Scientist: The target is the enamine deaminase RidA: MRAIVPPGMENFPAQSGYSPGMICNGFLFMAGQLGRDAQMNVIADPEAQFARAFENVGRILTEAGCAVRDIVDLTTFHVGLQSHIGLFKQVRDRFMQGHQPPWTAIGIVELSRPGLLVEIKATARLPVA

The starting binder is a nanobody, numbered sequentially rather than by an antibody scheme: QVQLVESGGGLVQPGGSLRLSCAASGFSFDFFVMNWVRQPPGKGLEWVSDISDDGTKTTYADSVEGRFTIIRDNDKKMVYLQMTSLKTEDTAVYYCARGFNFPQFPHSVSGLSYEGQGTQVTVSS

Predicted complex (target, then binder):
Amino acid sequence: MRAIVPPGMENFPAQSGYSPGMICNGFLFMAGQLGRDAQMNVIADPEAQFARAFENVGRILTEAGCAVRDIVDLTTFHVGLQSHIGLFKQVRDRFMQGHQPPWTAIGIVELSRPGLLVEIKATARLPVA
Amino acid sequence: QVQLVESGGGLVQPGGSLRLSCAASGFSFDFFVMNWVRQPPGKGLEWVSDISDDGTKTTYADSVEGRFTIIRDNDKKMVYLQMTSLKTEDTAVYYCARGFNFPQFPHSVSGLSYEGQGTQVTVSS
Repeated sequence: MRAIVPPGMENFPAQSGYSPGMICNGFLFMAGQLGRDAQMNVIADPEAQFARAFENVGRILTEAGCAVRDIVDLTTFHVGLQSHIGLFKQVRDRFMQGHQPPWTAIGIVELSRPGLLVEIKATARLPVA
Repeated sequence: QVQLVESGGGLVQPGGSLRLSCAASGFSFDFFVMNWVRQPPGKGLEWVSDISDDGTKTTYADSVEGRFTIIRDNDKKMVYLQMTSLKTEDTAVYYCARGFNFPQFPHSVSGLSYEGQGTQVTVSS
């Protein structure tokens, strides 16, 4: 197993007690990703928040040598799911660039900080060299 | 509502210069990577350049590197493409587009948001 810690997430294992990603048996398992800026503030604008959450998935993918097309499973957790799902799908489709992984969307009561609307949990395959 | 309005195109001779502009509105501009893409006559879209949300990182297609400069002004919600040493193969409709801000295959034109009509650049001797 190998931990994946992209630039900007170097402190997460020691200070937060989890790895952003972990490679095991040809798969990249990623911690759930949130829509927060470089200063760890929650982004208030829903479209920008959703985009940032996907960008954070992308940073872990890139550090592991994976592309967006390597995502094999997508689970998303939403506060106010029905209010935001249409906008979220638009952002998802831009990020996926035509890739269509299995997707589960679940409405929940709250996330780890006030103002968070989505947490994105993704799993990817490692590309064959 | 999201709007991107491109301008500044025109007819120039090979070796000439142009500056393209893109006015953005209706979204949180400061949070997005901005891109220039182009569509040559009878061909599909091809990626030209991008610039990070804070303007500190730029990338360019090999065909334009050293000749084109992408610039953004977050206060004015503007993106620019300064083009120099123009060639006939630079003839295209140029579009600006929103993209994601992470270091990965940013050269894909799929998944970018195209909201404007584009601006025509014609390089002809």

Where do they meet?

Colleague: On a mostly helical surface. Binder Phe31, Phe32, Phe100 and Phe102 cover a patch including target Ile43, Ala48, Ala51, Val91 and Phe95. Binder Asp53 and Arg98 form salt bridges with target Arg52 and Glu47, respectively. Every structure and binding verdict here comes from computation, not experiment.

Scientist: Binder Ser110 grazes target Gln97. Could S110R give a tighter hold?

Colleague: No, the predicted hold stays similar. Arginine rests against Gln97, apparently adding little, and the starting design remains the current lead.

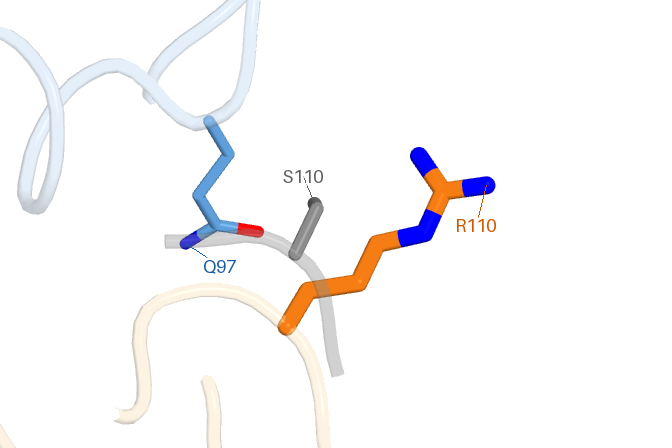
S110R beside target Gln97, with the old side chain gray, the new one orange and the target blue. Dashes in these pictures mark polar contacts in a single prediction; the text counts only contacts that most of the models share.

Scientist: Binder Ser28 brushes target Asp45, while Arg98 pairs with target Glu47 near target Arg94. Would S28E/R98N strengthen the grip?

Colleague: No, the predicted grip is far weaker, and no reliable pose emerges. Losing the salt bridge or placing an acid near Asp45 could each be responsible.

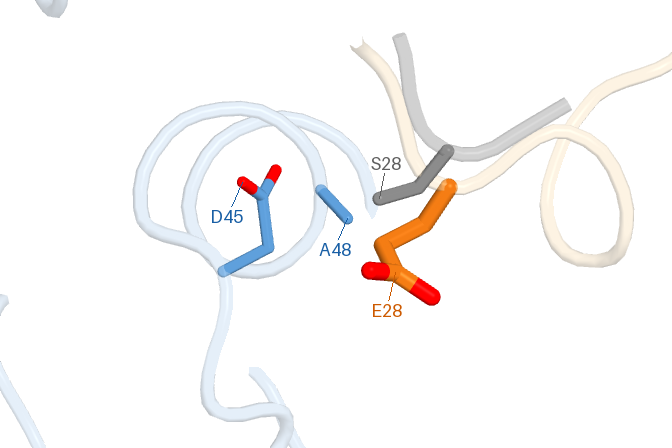
S28E with target Asp45 and Ala48.

Scientist: R98H/F100W changes that arginine and binder Phe100, which touches target Ala51, Glu55, Val91, Arg94 and Phe95. Beneficial, detrimental or neutral?

Colleague: Strongly detrimental, as predicted, leaving the binder's placement uncertain. Histidine probably cannot replace the salt bridge, and tryptophan may be too bulky.

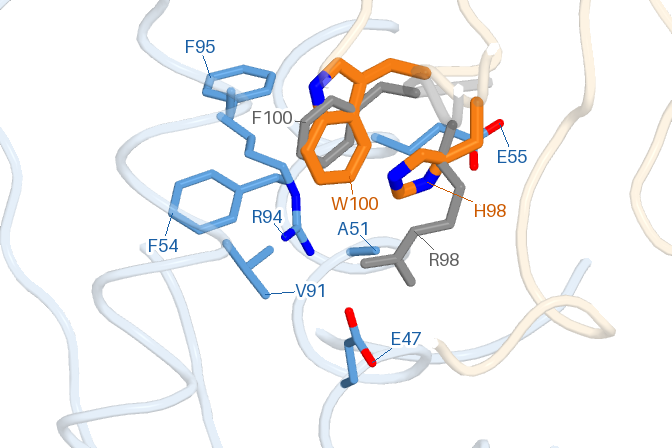
R98H/F100W amid target Glu47, Ala51, Val91, Arg94 and Phe95.

Scientist: Is binding worse or better with F100L alone, on that same patch?

Colleague: Predicted binding is worse. There is no dependable pose, but leucine may fill the patch less well than a flat ring.

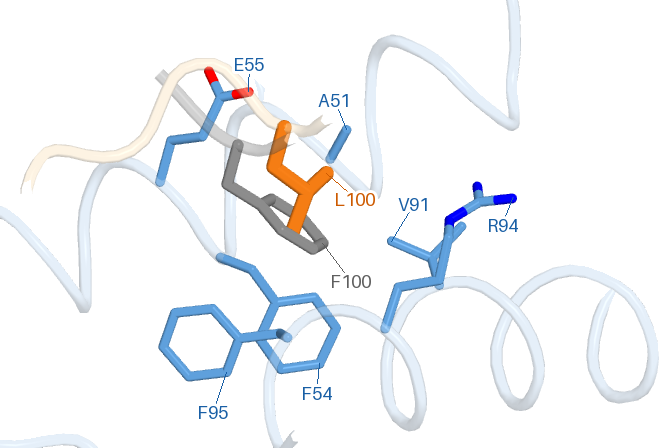
F100L amid target Ala51, Val91, Arg94 and Phe95.

Scientist: Binder Phe31 lies on target Ile43 and Ala48, and Ser110 skims target Gln97. Could F31Y/S110R tighten the hold?

Colleague: Yes, a tighter hold is predicted, and this becomes the current lead. Tyrosine keeps the same partners, while Arg110 hardly meets Gln97. Since S110R alone is neutral, F31Y probably supplies the gain, though the contacts don't show how.

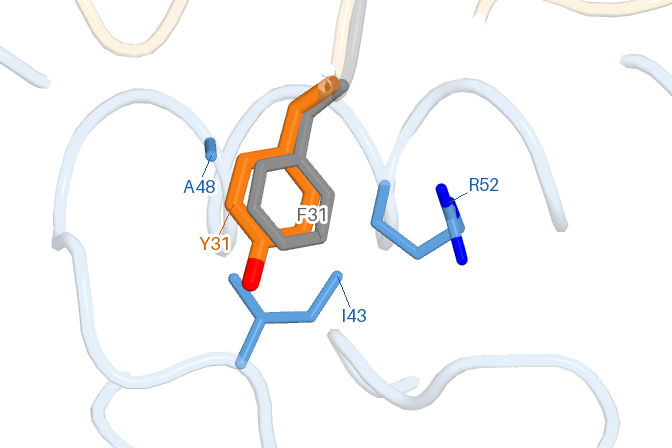
F31Y with target Ile43, Ala48 and Arg52.

Scientist: Binder Phe32 sits against target Glu47 and Ala51, and Asp53 pairs with target Arg52. Would F32R/D53N strengthen the grip?

Colleague: No, the computed grip weakens greatly, with no trustworthy pose. The variant gives up both a ring and an acid, and either might matter.

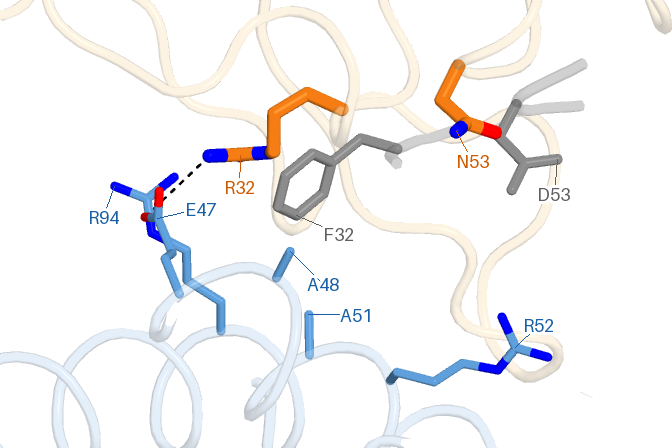
F32R/D53N with target Glu47, Ala51 and Arg52.

Scientist: R98T changes only the binder arginine paired with target Glu47. How would you label it?

Colleague: Heavily detrimental in the prediction, and the binder finds no clear placement. Short, neutral threonine cannot form that salt bridge, which seems to outweigh any repulsion between Arg98 and target Arg94.

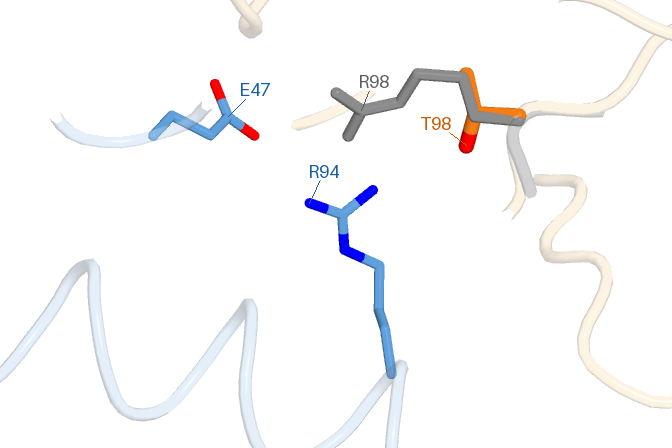
R98T with target Glu47 and Arg94.

Scientist: Binder Phe100 covers the patch around target Val91, while binder Phe105 has no lasting contact. Is F100K/F105E worse or better?

Colleague: Far worse for predicted binding, without a credible pose. Charged lysine probably suits that largely nonpolar patch poorly, although F105E may contribute.

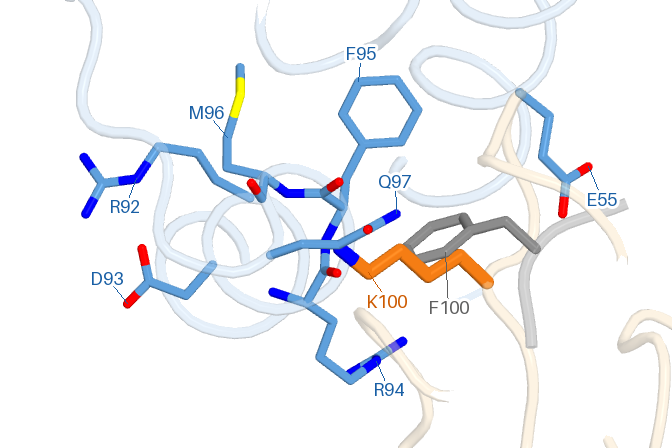
F100K laid onto the earlier design's pose, near target Glu55, Arg94 and Phe95.

Scientist: Binder Ser113 just reaches target Arg94. Could S113D give a tighter hold?

Colleague: Yes, the modelled hold is tighter, so S113D joins the current lead. Aspartate settles against Arg94, plausibly helped by their opposite charges. Binder Arg110 also gains a hydrogen bond to the backbone of target Gln97.

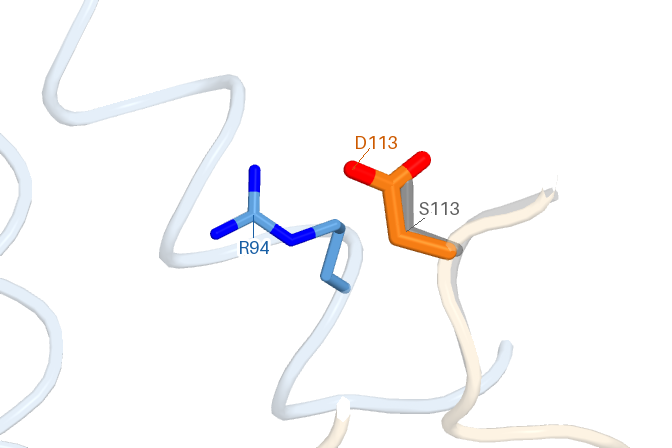
S113D beside target Arg94.

Scientist: Binder Phe32 touches target Glu47, Ala48 and Ala51, and Asn101 makes backbone hydrogen bonds with target Glu55 and Arg59. Would F32L/N101Q strengthen binding?

Colleague: No, binding is expected to be much weaker, and the pose is uncertain. Leucine may cover less surface, or the longer glutamine may disturb the loop.

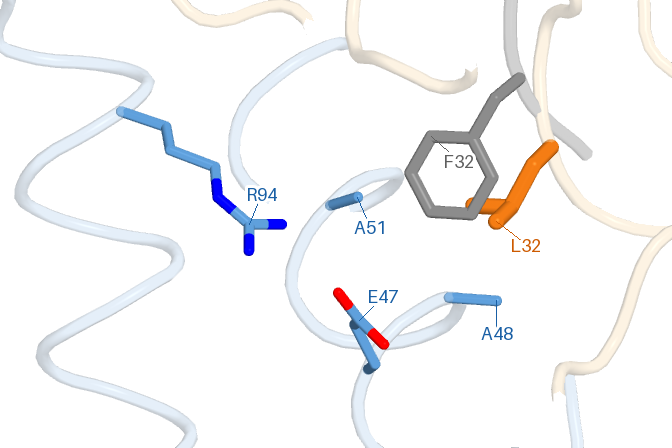
F32L with target Glu47, Ala48 and Ala51.

Scientist: Binder Ser28 now rests on target Asp45, and binder Phe105 still lacks a steady partner. Is S28A/F105L beneficial, detrimental or neutral?

Colleague: Beneficial, by prediction, and both mutations enter the current lead. Ala28 stays against Asp45 and Leu105 makes no persistent contact, so the contacts neither explain the gain nor assign the credit.

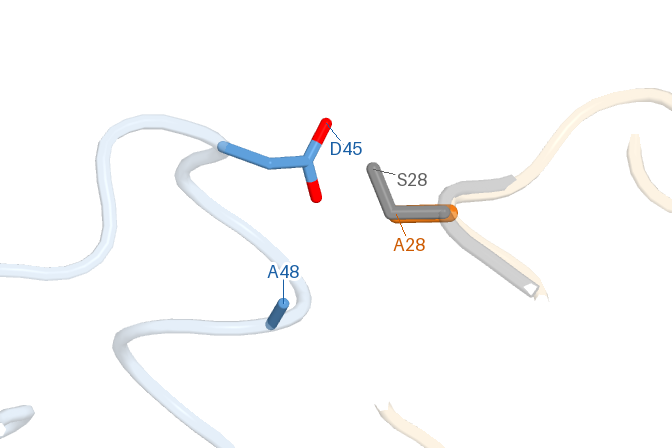
S28A with target Asp45 and Ala48.

Scientist: F32Y/R98F alters the binder's ring over target Ala48 and Ala51 and its salt-bridge partner for target Glu47. Worse or better?

Colleague: Much worse, as computed, with no convincing pose. Losing Arg98 could suffice, judging by R98T, so tyrosine's effect remains unknown.

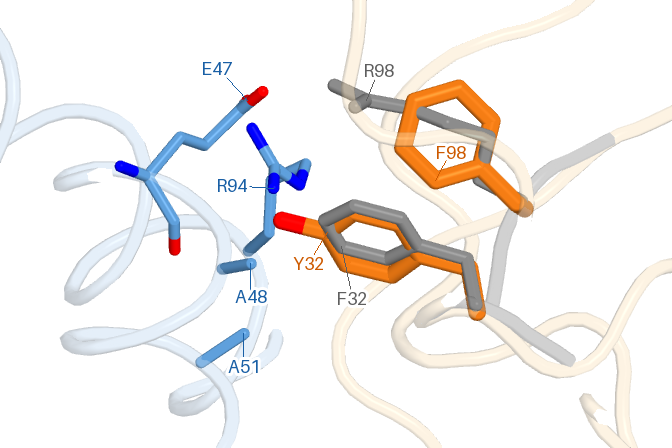
F32Y/R98F laid onto the earlier design's pose, near target Glu47, Ala48, Ala51 and Arg94.

Scientist: Binder Asn101 leans on target Glu55, with backbone hydrogen bonds to it and target Arg59. Binder Ser108 hydrogen-bonds to target Gln97. Could N101E/S108N tighten the hold?

Colleague: No, the predicted hold is far looser. Asn108 still bonds to Gln97, but Glu101 keeps only the backbone bond to Glu55. Repulsion between those glutamates is a plausible cause, though S108N isn't ruled out.

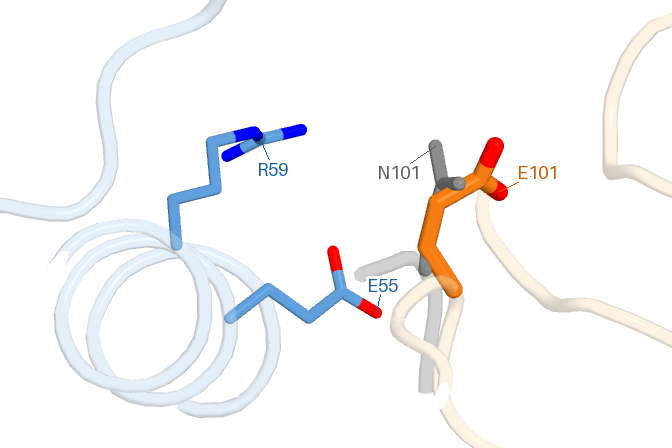
N101E with target Glu55 and Arg59.

Scientist: Binder Asp113 now forms a salt bridge with target Arg94. Would D113G strengthen the grip?

Colleague: No, predicted binding stays roughly level, and the current lead keeps Asp113. Glycine loses the contact and the pose shifts. Binder Phe102 gains target Ala51, Phe54 and Arg94, while Phe32 leaves target Ala51 and Phe100 leaves target Glu55 and Phe95. The new packing may offset the losses.

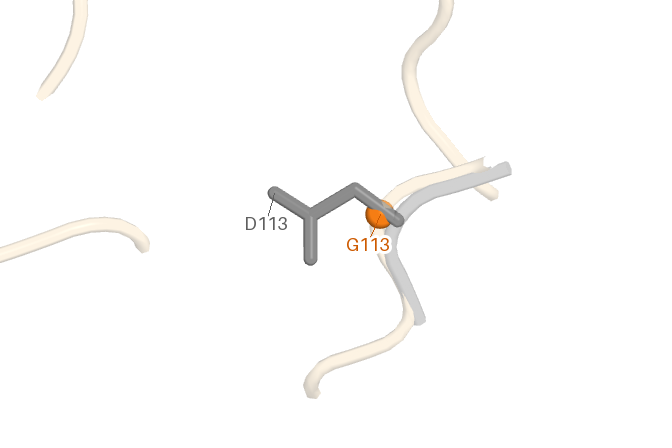
D113G, with the old binder laid onto the new pose and no target residue close enough to draw.

Scientist: Binder Ala28 sits against target Asp45. Which label fits A28V?

Colleague: Detrimental, by a large predicted margin. Valine still touches Asp45, but binder Asp53 loses its salt bridge to target Arg52, and Asn101 its packing against target Glu55. The branched side chain may nudge the binder out of position.

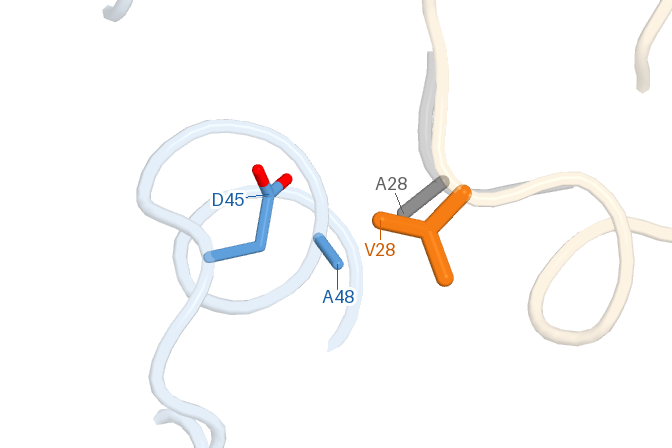
A28V with target Asp45 and Ala48.

Scientist: Binder Tyr31 covers target Ile43 and Ala48, and Phe102 covers target Glu55, Gly58 and Phe95. Is binding worse or better with Y31W/F102D?

Colleague: Far worse in the prediction, and no pose is reliable. Swapping a ring for an acid beside Glu55 looks unfavorable, and tryptophan might also crowd its site.

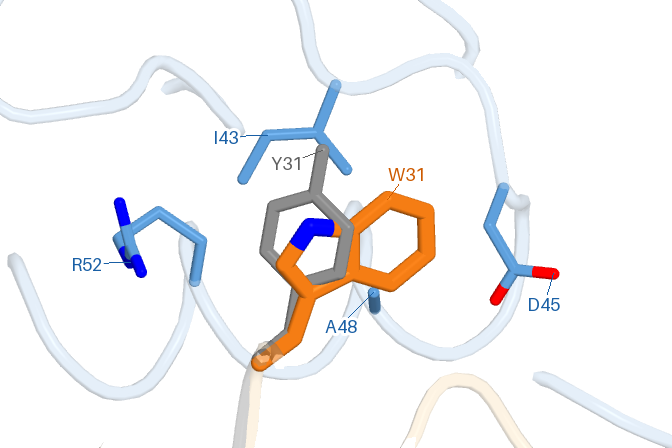
Y31W laid onto the earlier design's pose, near target Ile43, Asp45, Ala48 and Arg52.

Scientist: Binder Ala28 meets target Asp45, and Arg98 pairs with target Glu47. Could A28S/R98Y give a tighter hold?

Colleague: No, the computed hold is much looser. Ser28 hydrogen-bonds to Asp45 and Glu47, and Tyr98 to target Arg94. However, the salt bridges to target Glu47 and Arg52 disappear, along with Phe32's packing on target Ala48 and Pro103's on target Thr62. The new bonds apparently cannot compensate.

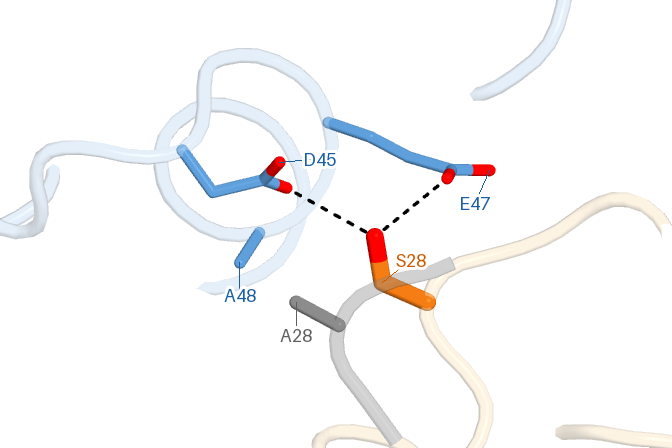
A28S with target Asp45, Glu47 and Ala48.

Scientist: Which design comes out best overall?

Colleague: The one carrying S28A/F31Y/F105L/S110R/S113D: QVQLVESGGGLVQPGGSLRLSCAASGFAFDYFVMNWVRQPPGKGLEWVSDISDDGTKTTYADSVEGRFTIIRDNDKKMVYLQMTSLKTEDTAVYYCARGFNFPQLPHSVRGLDYEGQGTQVTVSS

Its predicted binding is far better than the starting design's, with moderate confidence in the interface.

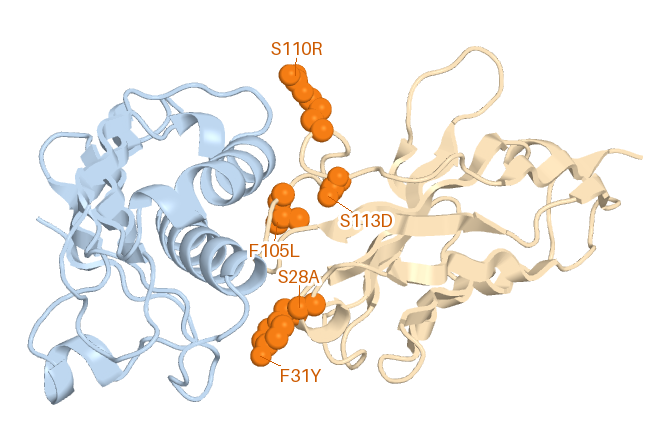
The final complex, with the target pale blue, the binder pale orange and the mutated side chains as orange spheres.

Scientist: So what does this target want from a binder?

Colleague: The predictions favor aromatic rings on its helical patch, flanked by complementary charges. Binder Arg98, facing target Glu47, has the strongest support, since every variant replacing it fares far worse. Phenylalanine beats leucine at binder position 100, and tyrosine appears preferable at 31.

They also favor keeping binder Phe32, Phe102, Asp53 opposite target Arg52, and neutral Asn101 beside target Glu55, though that evidence comes from paired mutations. Position 28 suits a small residue such as alanine. At 113, aspartate near target Arg94 beats serine, but glycine does about as well in a shifted pose.

The predictions argue against branching at 28 and trading salt bridges for hydrogen bonds. More tentatively, they disfavor a charge at 100 and acids at 101 or 102, next to target Glu55.